The target is a DUF86 domain-containing protein from an unclassified Sulfuricurvum.

Target sequence: MYDEKNLIYIMTMLECSEKVWIYSGKYKTANDFIWADEQQPLNGVISLFIAIGEESKKIDQNLKQDISTQMDWASVAGIRDKISHDYRGIDEAILWNTIKRELVILKNALVEMVALINPSKEILDAFLDSPYYRHLGYLRQ

Starting antibody Fv, numbered sequentially along each chain: VH: QVQLVQSGAEVKKPGASVKVSCKAFGYTFTKYYIHWVRQAPGQGLEWVGWINPNNGITNYAQKFQGRVTMTRDTSISTAYMELSRLRSDDTAVYYCARYDIRITGADIWGQGTMVTVSS VL: DIQMTQSPSSVSASVGDRVTIACRASESVYFALNWYQQRPGKAPQLLIYAADDLQSGVPSRFSGSGSGTDFTLTINSLQPEDFATYYCQQSGYYPFTFGGGTKLEIK

Computed backbone of the complex, before any changes:
């Protein structure tokens, strides 16, 4: 029903999402996050959003159509551009809302896609045992 | 008006099964998950699981795996939860709730269905 | 499973008081934390989602804060209709577990 090739895109986006929260999770405000540590956490998060957007374009349309949530997948693909207007800087409110709310919605949609694909335990464990997906232990059956 | 209306109270003996219905009104039934949550008398809330009405995929808390079955009939906008091999500690009010994934929360709740399991 | 611990289990307060209820998760749920209010004999109602966002129609005297493992619900200027039991729920990782509840009694 669903091509298992989609798992690598989904797992990559899930790992990137967890890292966004790891990098941002010790700050109470967007301003504190944006200006922390010579903007290293911010630059890391922007790179993770770029990866999320690029991987989202590779997911098969039937998976996107079959999840319950009405995701705006064009908005996901352009998630970095929504937050950063090039050389004009960062929209703090959009950034913080994306981290707090929209990314959680995306994660839940991606977890639903893993359930729709219904990979064998062997396939799933091969992903979860990789150091590149080390924050996804909550998916283990 | 958006609402969820549940079936009436049930009294069952240990070992029996119960099937609770949850009918949706005023919104597109297939666009939101239905979560089931129970509450034993005088106790807190316990998450049982969810069903995606669009495709019938379910997720159950491990405690209920093997005893609970969630289904739906999209033609009548109704979700069902069946709990089998009932025990006295299954006595509870069972709620269905519309889960809005965009806020990651249950924004509309049914009125609850009391299920009493007694010999 | 992520276990949610609420404190206190009950609290008595007067109209006009500020009340604070705590919720602790056994593992980080980042911002995925909801607060529900349940009045006696009624179904729960969503108050706060994403740790600090107010649900539509919820009075501004309710506020949420926190991230990760430690979360707080605050009720400013307590009103008579606020007597209820309050539950936190993490919505980050299945199963979506609830806290044990905090019963708020108004004197």
């Amino acid at each position: 029903m669903y091509d298992e090739k989609n798992l690598i895109y989904i797992m990559t986006m899930l790992e990137c999402s967890e890292k966004v929260w790891i990098y941002s999770g010790k700050y109470k405000t967007a301003n504190d996050f944006i200006w922390a540590d010579e903007q290293q956490p911010l630059n890391g998060v922007i790179s993770l959003f770029i990866a999320i957007g690029e991987e989202s374009k590779k997911i098969d349309q039937n998976l996107k159509q079959d999840i319950s949530t009405q995701m705006d997948w064009a908005s996901v693909a352009g998630i970095r551009d929504k937050i950063s207007h090039d050389y004009r800087g960062i929209d703090e409110a959009i950034l913080w809302n994306t981290i707090k709310r929209e990314l959680v919605i995306l994660k839940n949609a991606l977890v639903e896609m893993v359930a729709l694909i219904n990979p064998s335990k062997e396939i799933l464990d091969a992903f979860l045992d990789s150091p590149y997906y080390r924050h996804l232990g909550y998916l283990r059956q | 008006q958006v609402q969820l209306v549940q079936s009436g109270a049930e009294v069952k003996k240990p070992g029996a099964s119960v099937k609770v219905s949850c009918k949706a009104f005023g919104y597109t039934f297939t666009k939101y998950y239905i979560h089931w949550v129970r509450q034993a008398p005088g106790q807190g809330l316990e998450w049982v699981g969810w069903i995606n009405p669009n495709n019938g995929i379910t997720n159950y808390a491990q405690k209920f795996q093997g005893r609970v079955t969630m289904t739906r009939d999209t033609s009548i906008s109704t979700a069902y939860m069946e709990l089998s091999r009932l025990r006295s500690d299954d006595t509870a009010v069972y709620y269905c709730a519309r889960y809005d994934i965009r806020i990651t929360g249950a924004d509309i709740w049914g009125q609850g269905t009391m299920v009493t399991v007694s010999s | 499973d992520i276990q949610m611990t609420q404190s206190p289990s009950s609290v008595s307060a007067s109209v006009g008081d500020r009340v604070t209820i705590a919720c602790r998760a056994s593992e980080s749920v980042y911002f995925a934390l909801n607060w529900y209010q349940q009045r006696p004999g009624k179904a729960p109602q969503l108050l706060i989602y994403a740790a600090d966002d107010l649900q539509s129609g919820v009075p501004s005297r309710f506020s949420g804060s926190g991230s990760g493992t430690d979360f707080t619900l605050t009720i400013n200027s307590l009103q008579p209709e606020d007597f209820a039991t309050y539950y936190c729920q993490q919505s980050g990782y299945y199963p979506f577990t609830f806290g044990g509840g905090t019963k708020l009694e108004i004197k």

All structures and binding changes described here are computed predictions, not laboratory measurements.

For the first design, VL D52I, the predicted effect on binding is strongly unfavorable. In the starting design, this CDR-L2 aspartate forms a salt bridge with target K100. The variant cannot be placed reliably on the target, but trading a complementary charge for a nonpolar group beside a lysine is a plausible cause.

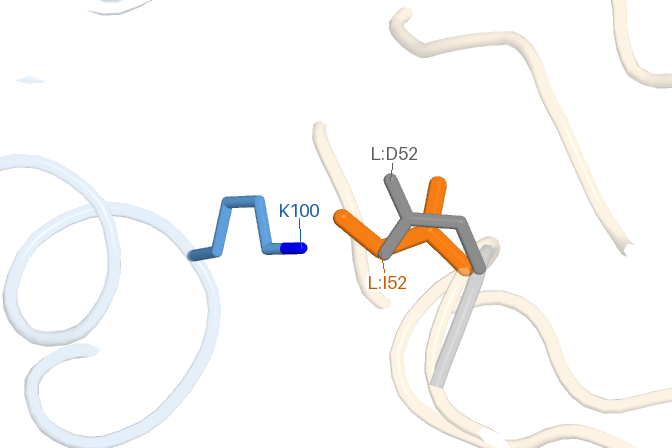
VL D52I is laid onto the earlier design's pose beside target K100, with the old side chain gray, the new one orange and the target blue. Each close-up shows one of several predicted models, with close polar atoms joined by dashes; some don't hold up in repeat predictions, and the text doesn't count them.

With VL Y93R, binding is expected to be far looser than in the starting design. The CDR-L3 tyrosine hydrogen bonds to target E18 and rests against both E18 and Y138. Arginine could in principle pair with the glutamate, yet no dependable binding mode emerges, which suggests that the aromatic ring matters.

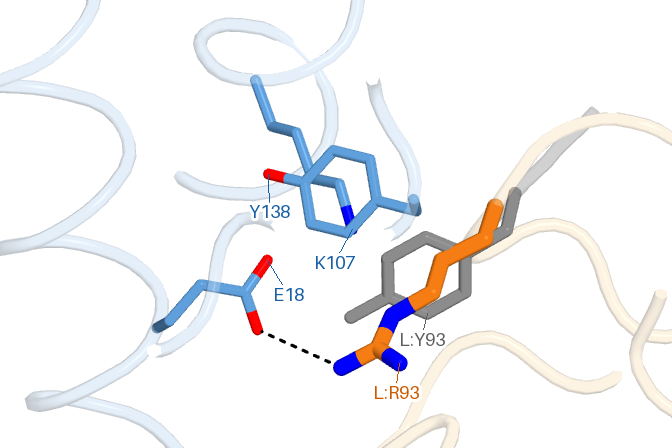
VL Y93R is shown with target E18, K107 and Y138.

Introducing VH R102V/I103F/T104W with VL Y30R sharply decreases predicted affinity. Beforehand, VH R102 and T104 in CDR-H3 contact target I105 and V104, respectively, VH I103 has no consistent partner, and VL Y30 in CDR-L1 lies against target W21. The new arrangement is uncertain, and the loss cannot be assigned to any one change.

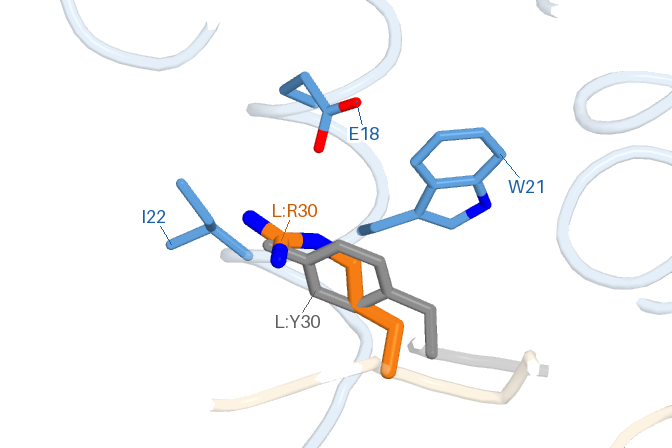
VL Y30R is shown with target E18, W21 and I22.

VL A32L is predicted to lower affinity greatly. This CDR-L1 alanine makes no sustained contact with the target, and the leucine variant has no well-defined placement, so contacts do not explain the result. The larger side chain may crowd neighboring loop residues.

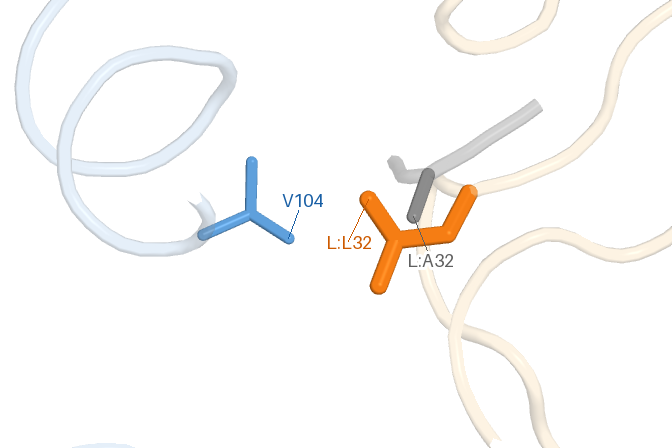
VL A32L is shown with target V104.

Swapping in VL F31W gives a much stronger predicted binder, which replaces the start as the best design so far. Like phenylalanine, tryptophan at this CDR-L1 position sits against target W96, I99 and K100, and its larger ring probably covers this largely nonpolar patch more fully. Nearby, VL D53 gains packing against target R101.

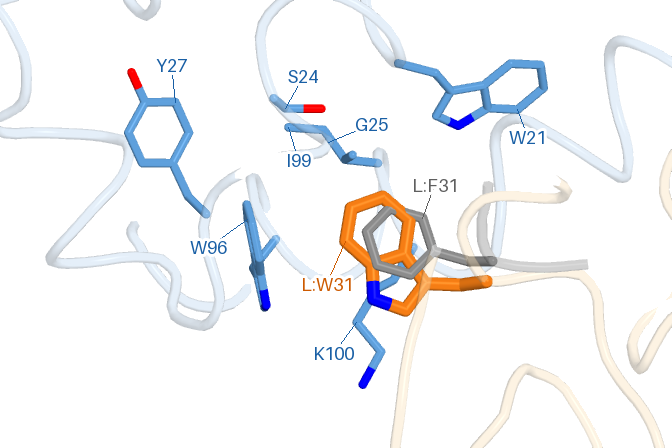
VL F31W is shown among target residues including W21, W96, I99 and K100.

On that background, the computed verdict on VH I57V is favorable, and the change is carried forward. The CDR-H2 residue keeps its contact with target L116 despite being one carbon smaller, while VH Y33 loses packing against target S68 and E112. These contacts offer no clear reason for the gain.

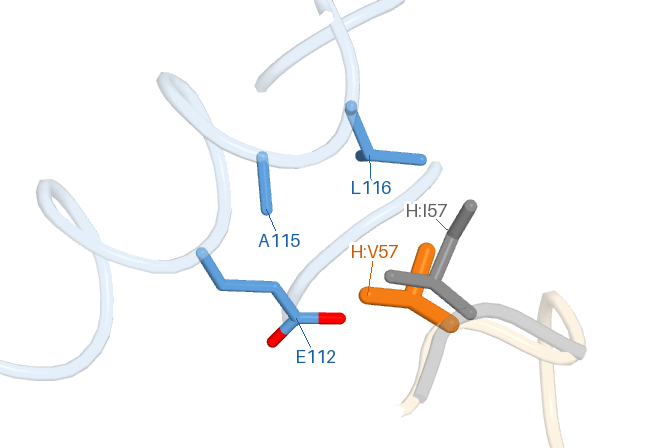
VH I57V is shown with target E112, A115 and L116.

The VH N55F design is modelled as a looser binder than the best design so far. In CDR-H2, the asparagine hydrogen bonds to target E112 and the backbone of target D66. Phenylalanine instead leans on target D66 and L116, and VH I101 gains contact with target N108. The added packing apparently does not repay the lost hydrogen bonds.

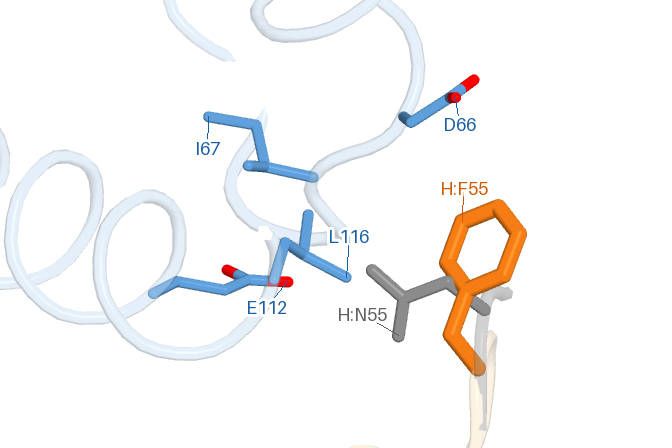
VH N55F is shown with target D66, I67, E112 and L116.

Introducing VH Y33D decreases predicted affinity. The CDR-H1 tyrosine hydrogen bonds to target E112, whereas aspartate only grazes target S68, although VH I101 again picks up target N108. Losing the bond and bringing a negative charge near the glutamate probably both contribute.

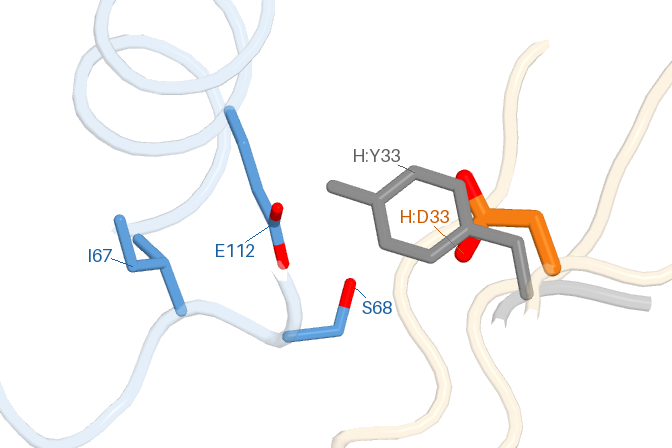
VH Y33D is shown with target I67, S68 and E112.

VL Y93R, now made alongside VL W31 and VH V57, is again predicted to lower affinity greatly. The tyrosine's hydrogen bond to target E18 and its packing against E18 and Y138 give way to an unresolved interface. The gains elsewhere do not appear to make this residue dispensable.

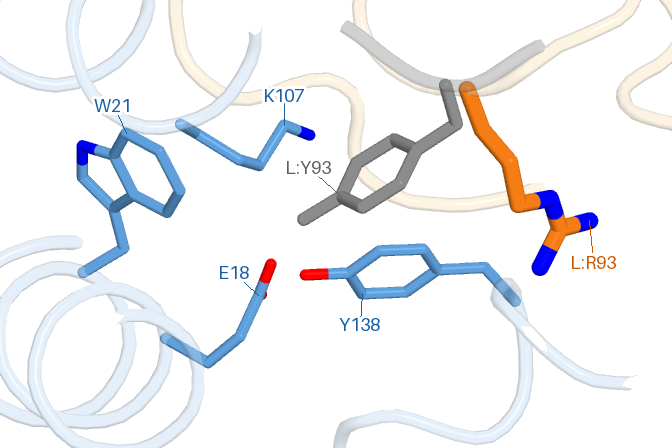
VL Y93R is laid onto the earlier design's pose with target E18, W21, K107 and Y138.

Swapping in VH Y33H/I101V and VL Y30M/A50P yields a stronger predicted binder, and all four changes are kept. VH H33 retains the hydrogen bond to target E112 and adds one to target S68, as suits a ring with two polar nitrogens. VH V101 in CDR-H3 contacts target T69, where isoleucine touched Q70. VL M30 takes over the packing against target W21, and VL P50 in CDR-L2, like the alanine before it, only brushes target R101. Elsewhere, VL A51 gains contact with target K100, VL D52 loses its salt bridge to that lysine, and VL D53 loses packing against target R101. The added hydrogen bond may help, but no change is tested alone.

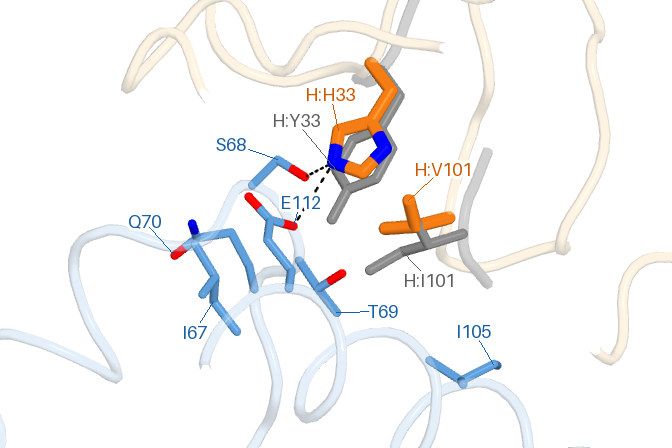
VH Y33H/I101V is shown with target residues including S68, T69, Q70 and E112.

For VH N52H/N54Q with VL P50E/G92D, the prediction is strongly unfavorable. In the best design so far, VH N52 in CDR-H2 contacts target S68 and hydrogen bonds to target E112, and the backbone of VL G92 in CDR-L3 bonds to target K107. VH N54 and VL P50 make only glancing contacts. Disturbing the polar network around target E112 could be costly, but the variant has no reliable pose and the four effects cannot be separated.

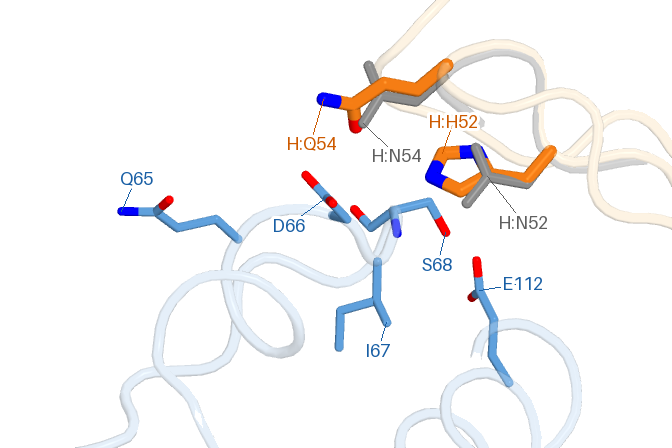
VH N52H/N54Q is laid onto the earlier design's pose with target Q65, D66, I67, S68 and E112.

With VL G92D alone, binding is expected to be looser. A salt bridge to target K107 replaces the backbone hydrogen bond, while neighboring VL Y93 leaves target E18 for target V111, L139 and the backbone of Y138. The new charge pair seems not to offset this rearrangement. The loss is smaller than in the preceding design, suggesting that the other changes there also contribute.

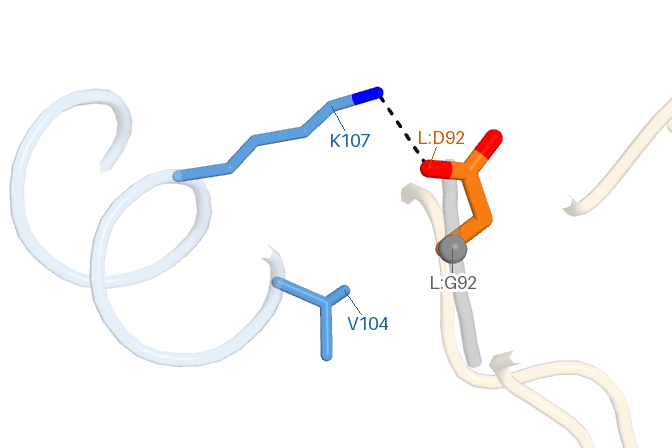
VL G92D is shown with target V104 and K107.

Introducing VL A51Y reduces computed affinity. The CDR-L2 alanine sits against target K100, and tyrosine reaches both K100 and R101. The broader contact does not explain the decline, though a bulky ring may fit poorly so close to the target helix.

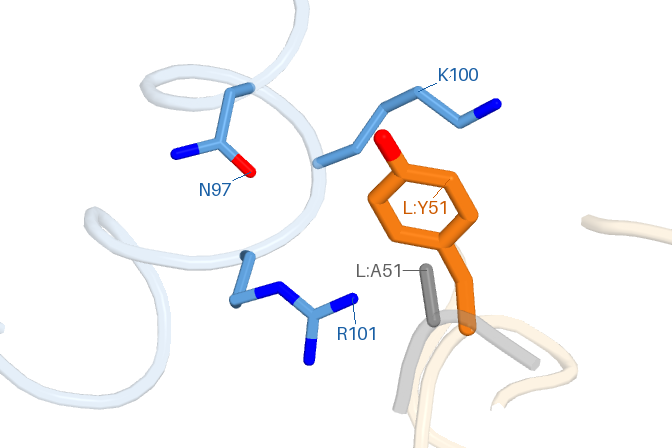
VL A51Y is shown with target N97, K100 and R101.

VH H33N with VL M30I/W31I/A51E is predicted to lower affinity steeply. The replaced VH H33 bonds to target S68 and E112, while the three VL residues together cover target W21, W96, I99 and K100. No trustworthy pose remains. Loss of VL W31 is a reasonable suspect given its earlier benefit, but this design does not isolate it.

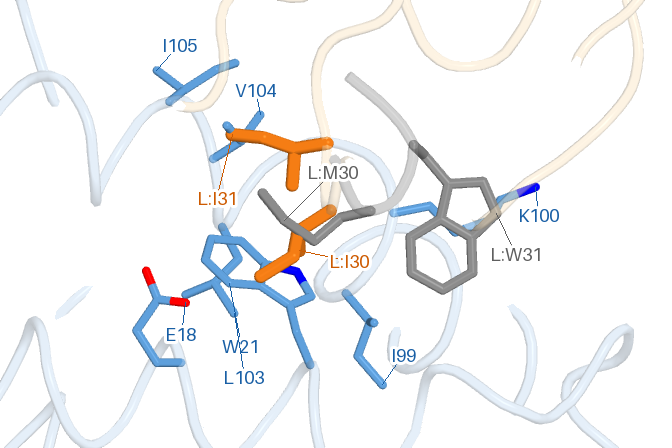
VL M30I/W31I is laid onto the earlier design's pose with target residues including W21, I99 and K100.

Swapping in VH N54M leaves predicted binding about the same, and the change is not kept. The asparagine only skims target Q65 and D66, whereas methionine settles against target S68. This CDR-H2 position appears to be peripheral.

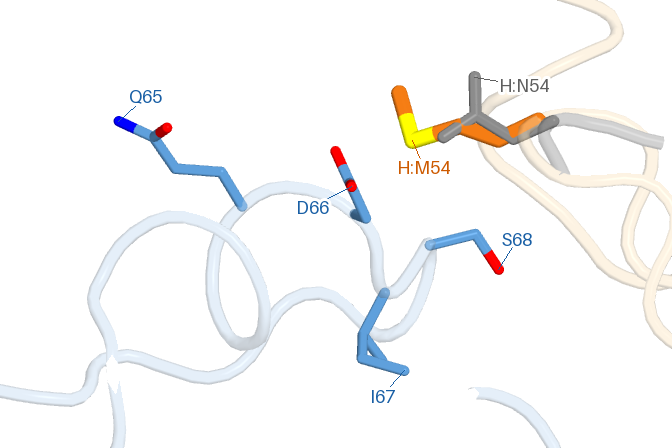
VH N54M is shown with target Q65, D66, I67 and S68.

For VH V57M, the computed verdict is roughly neutral, so valine stays. Methionine keeps the contact with target L116 and extends to A115, and VH N52 and N54 gain hydrogen bonds to the backbones of target I67 and Q65, respectively. However, VH H33 loses its bond to target S68 and VH V101 loses contact with target T69, so the gains and losses may cancel.

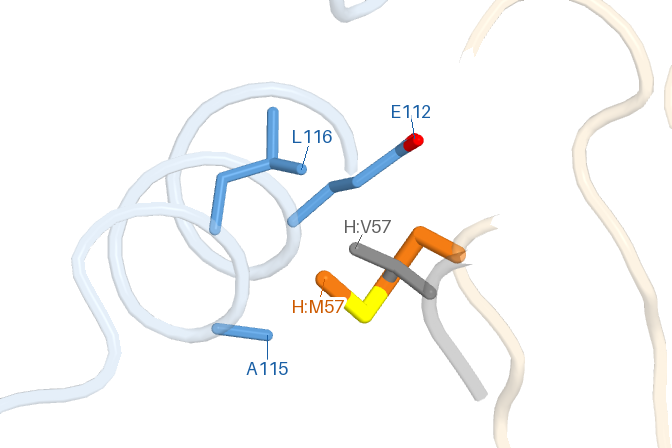
VH V57M is shown with target E112, A115 and L116.

The best design overall carries VH Y33H/I57V/I101V and VL Y30M/F31W/A50P. Its interface is modelled with confidence, and it is predicted to bind far better than the start.

Final sequence: VH: QVQLVQSGAEVKKPGASVKVSCKAFGYTFTKYHIHWVRQAPGQGLEWVGWINPNNGVTNYAQKFQGRVTMTRDTSISTAYMELSRLRSDDTAVYYCARYDVRITGADIWGQGTMVTVSS VL: DIQMTQSPSSVSASVGDRVTIACRASESVMWALNWYQQRPGKAPQLLIYPADDLQSGVPSRFSGSGSGTDFTLTINSLQPEDFATYYCQQSGYYPFTFGGGTKLEIK

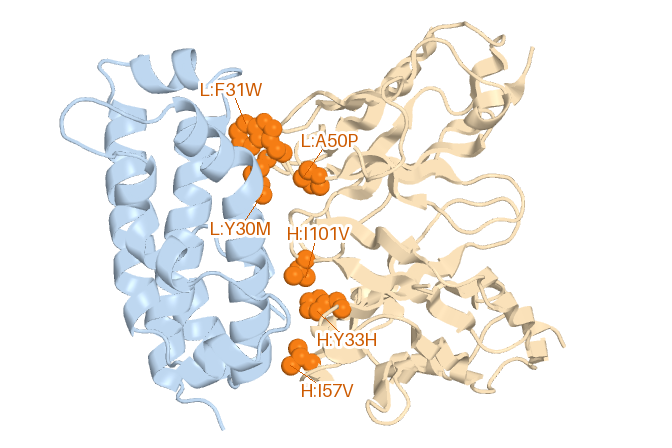
The final complex is shown with the target pale blue, the binder pale orange and the side chains that differ from the start as orange spheres.

On VL, the predictions favor a large aromatic at position 31, with tryptophan covering target W21, W96, I99 and K100, and tyrosine at 93 against target E18 and Y138. They favor small residues nearby: VL G92, whose backbone bonds to target K107, and VL A32 and A51. Facing target K100 and R101, VL D53 supplies a salt bridge, and aspartate is preferred to isoleucine at VL 52, although its own bridge is absent from the final design.

On VH, the predictions favor neutral hydrogen bond donors around target E112, supplied by H33, N52 and N55, and a nonpolar residue at 57 against target L116, where valine and methionine fare alike. They argue against an acid at VH 33 or VL 92, phenylalanine at VH 55, arginine at VL 93 and added bulk at VL 32 or 51, even where such a change creates a new contact.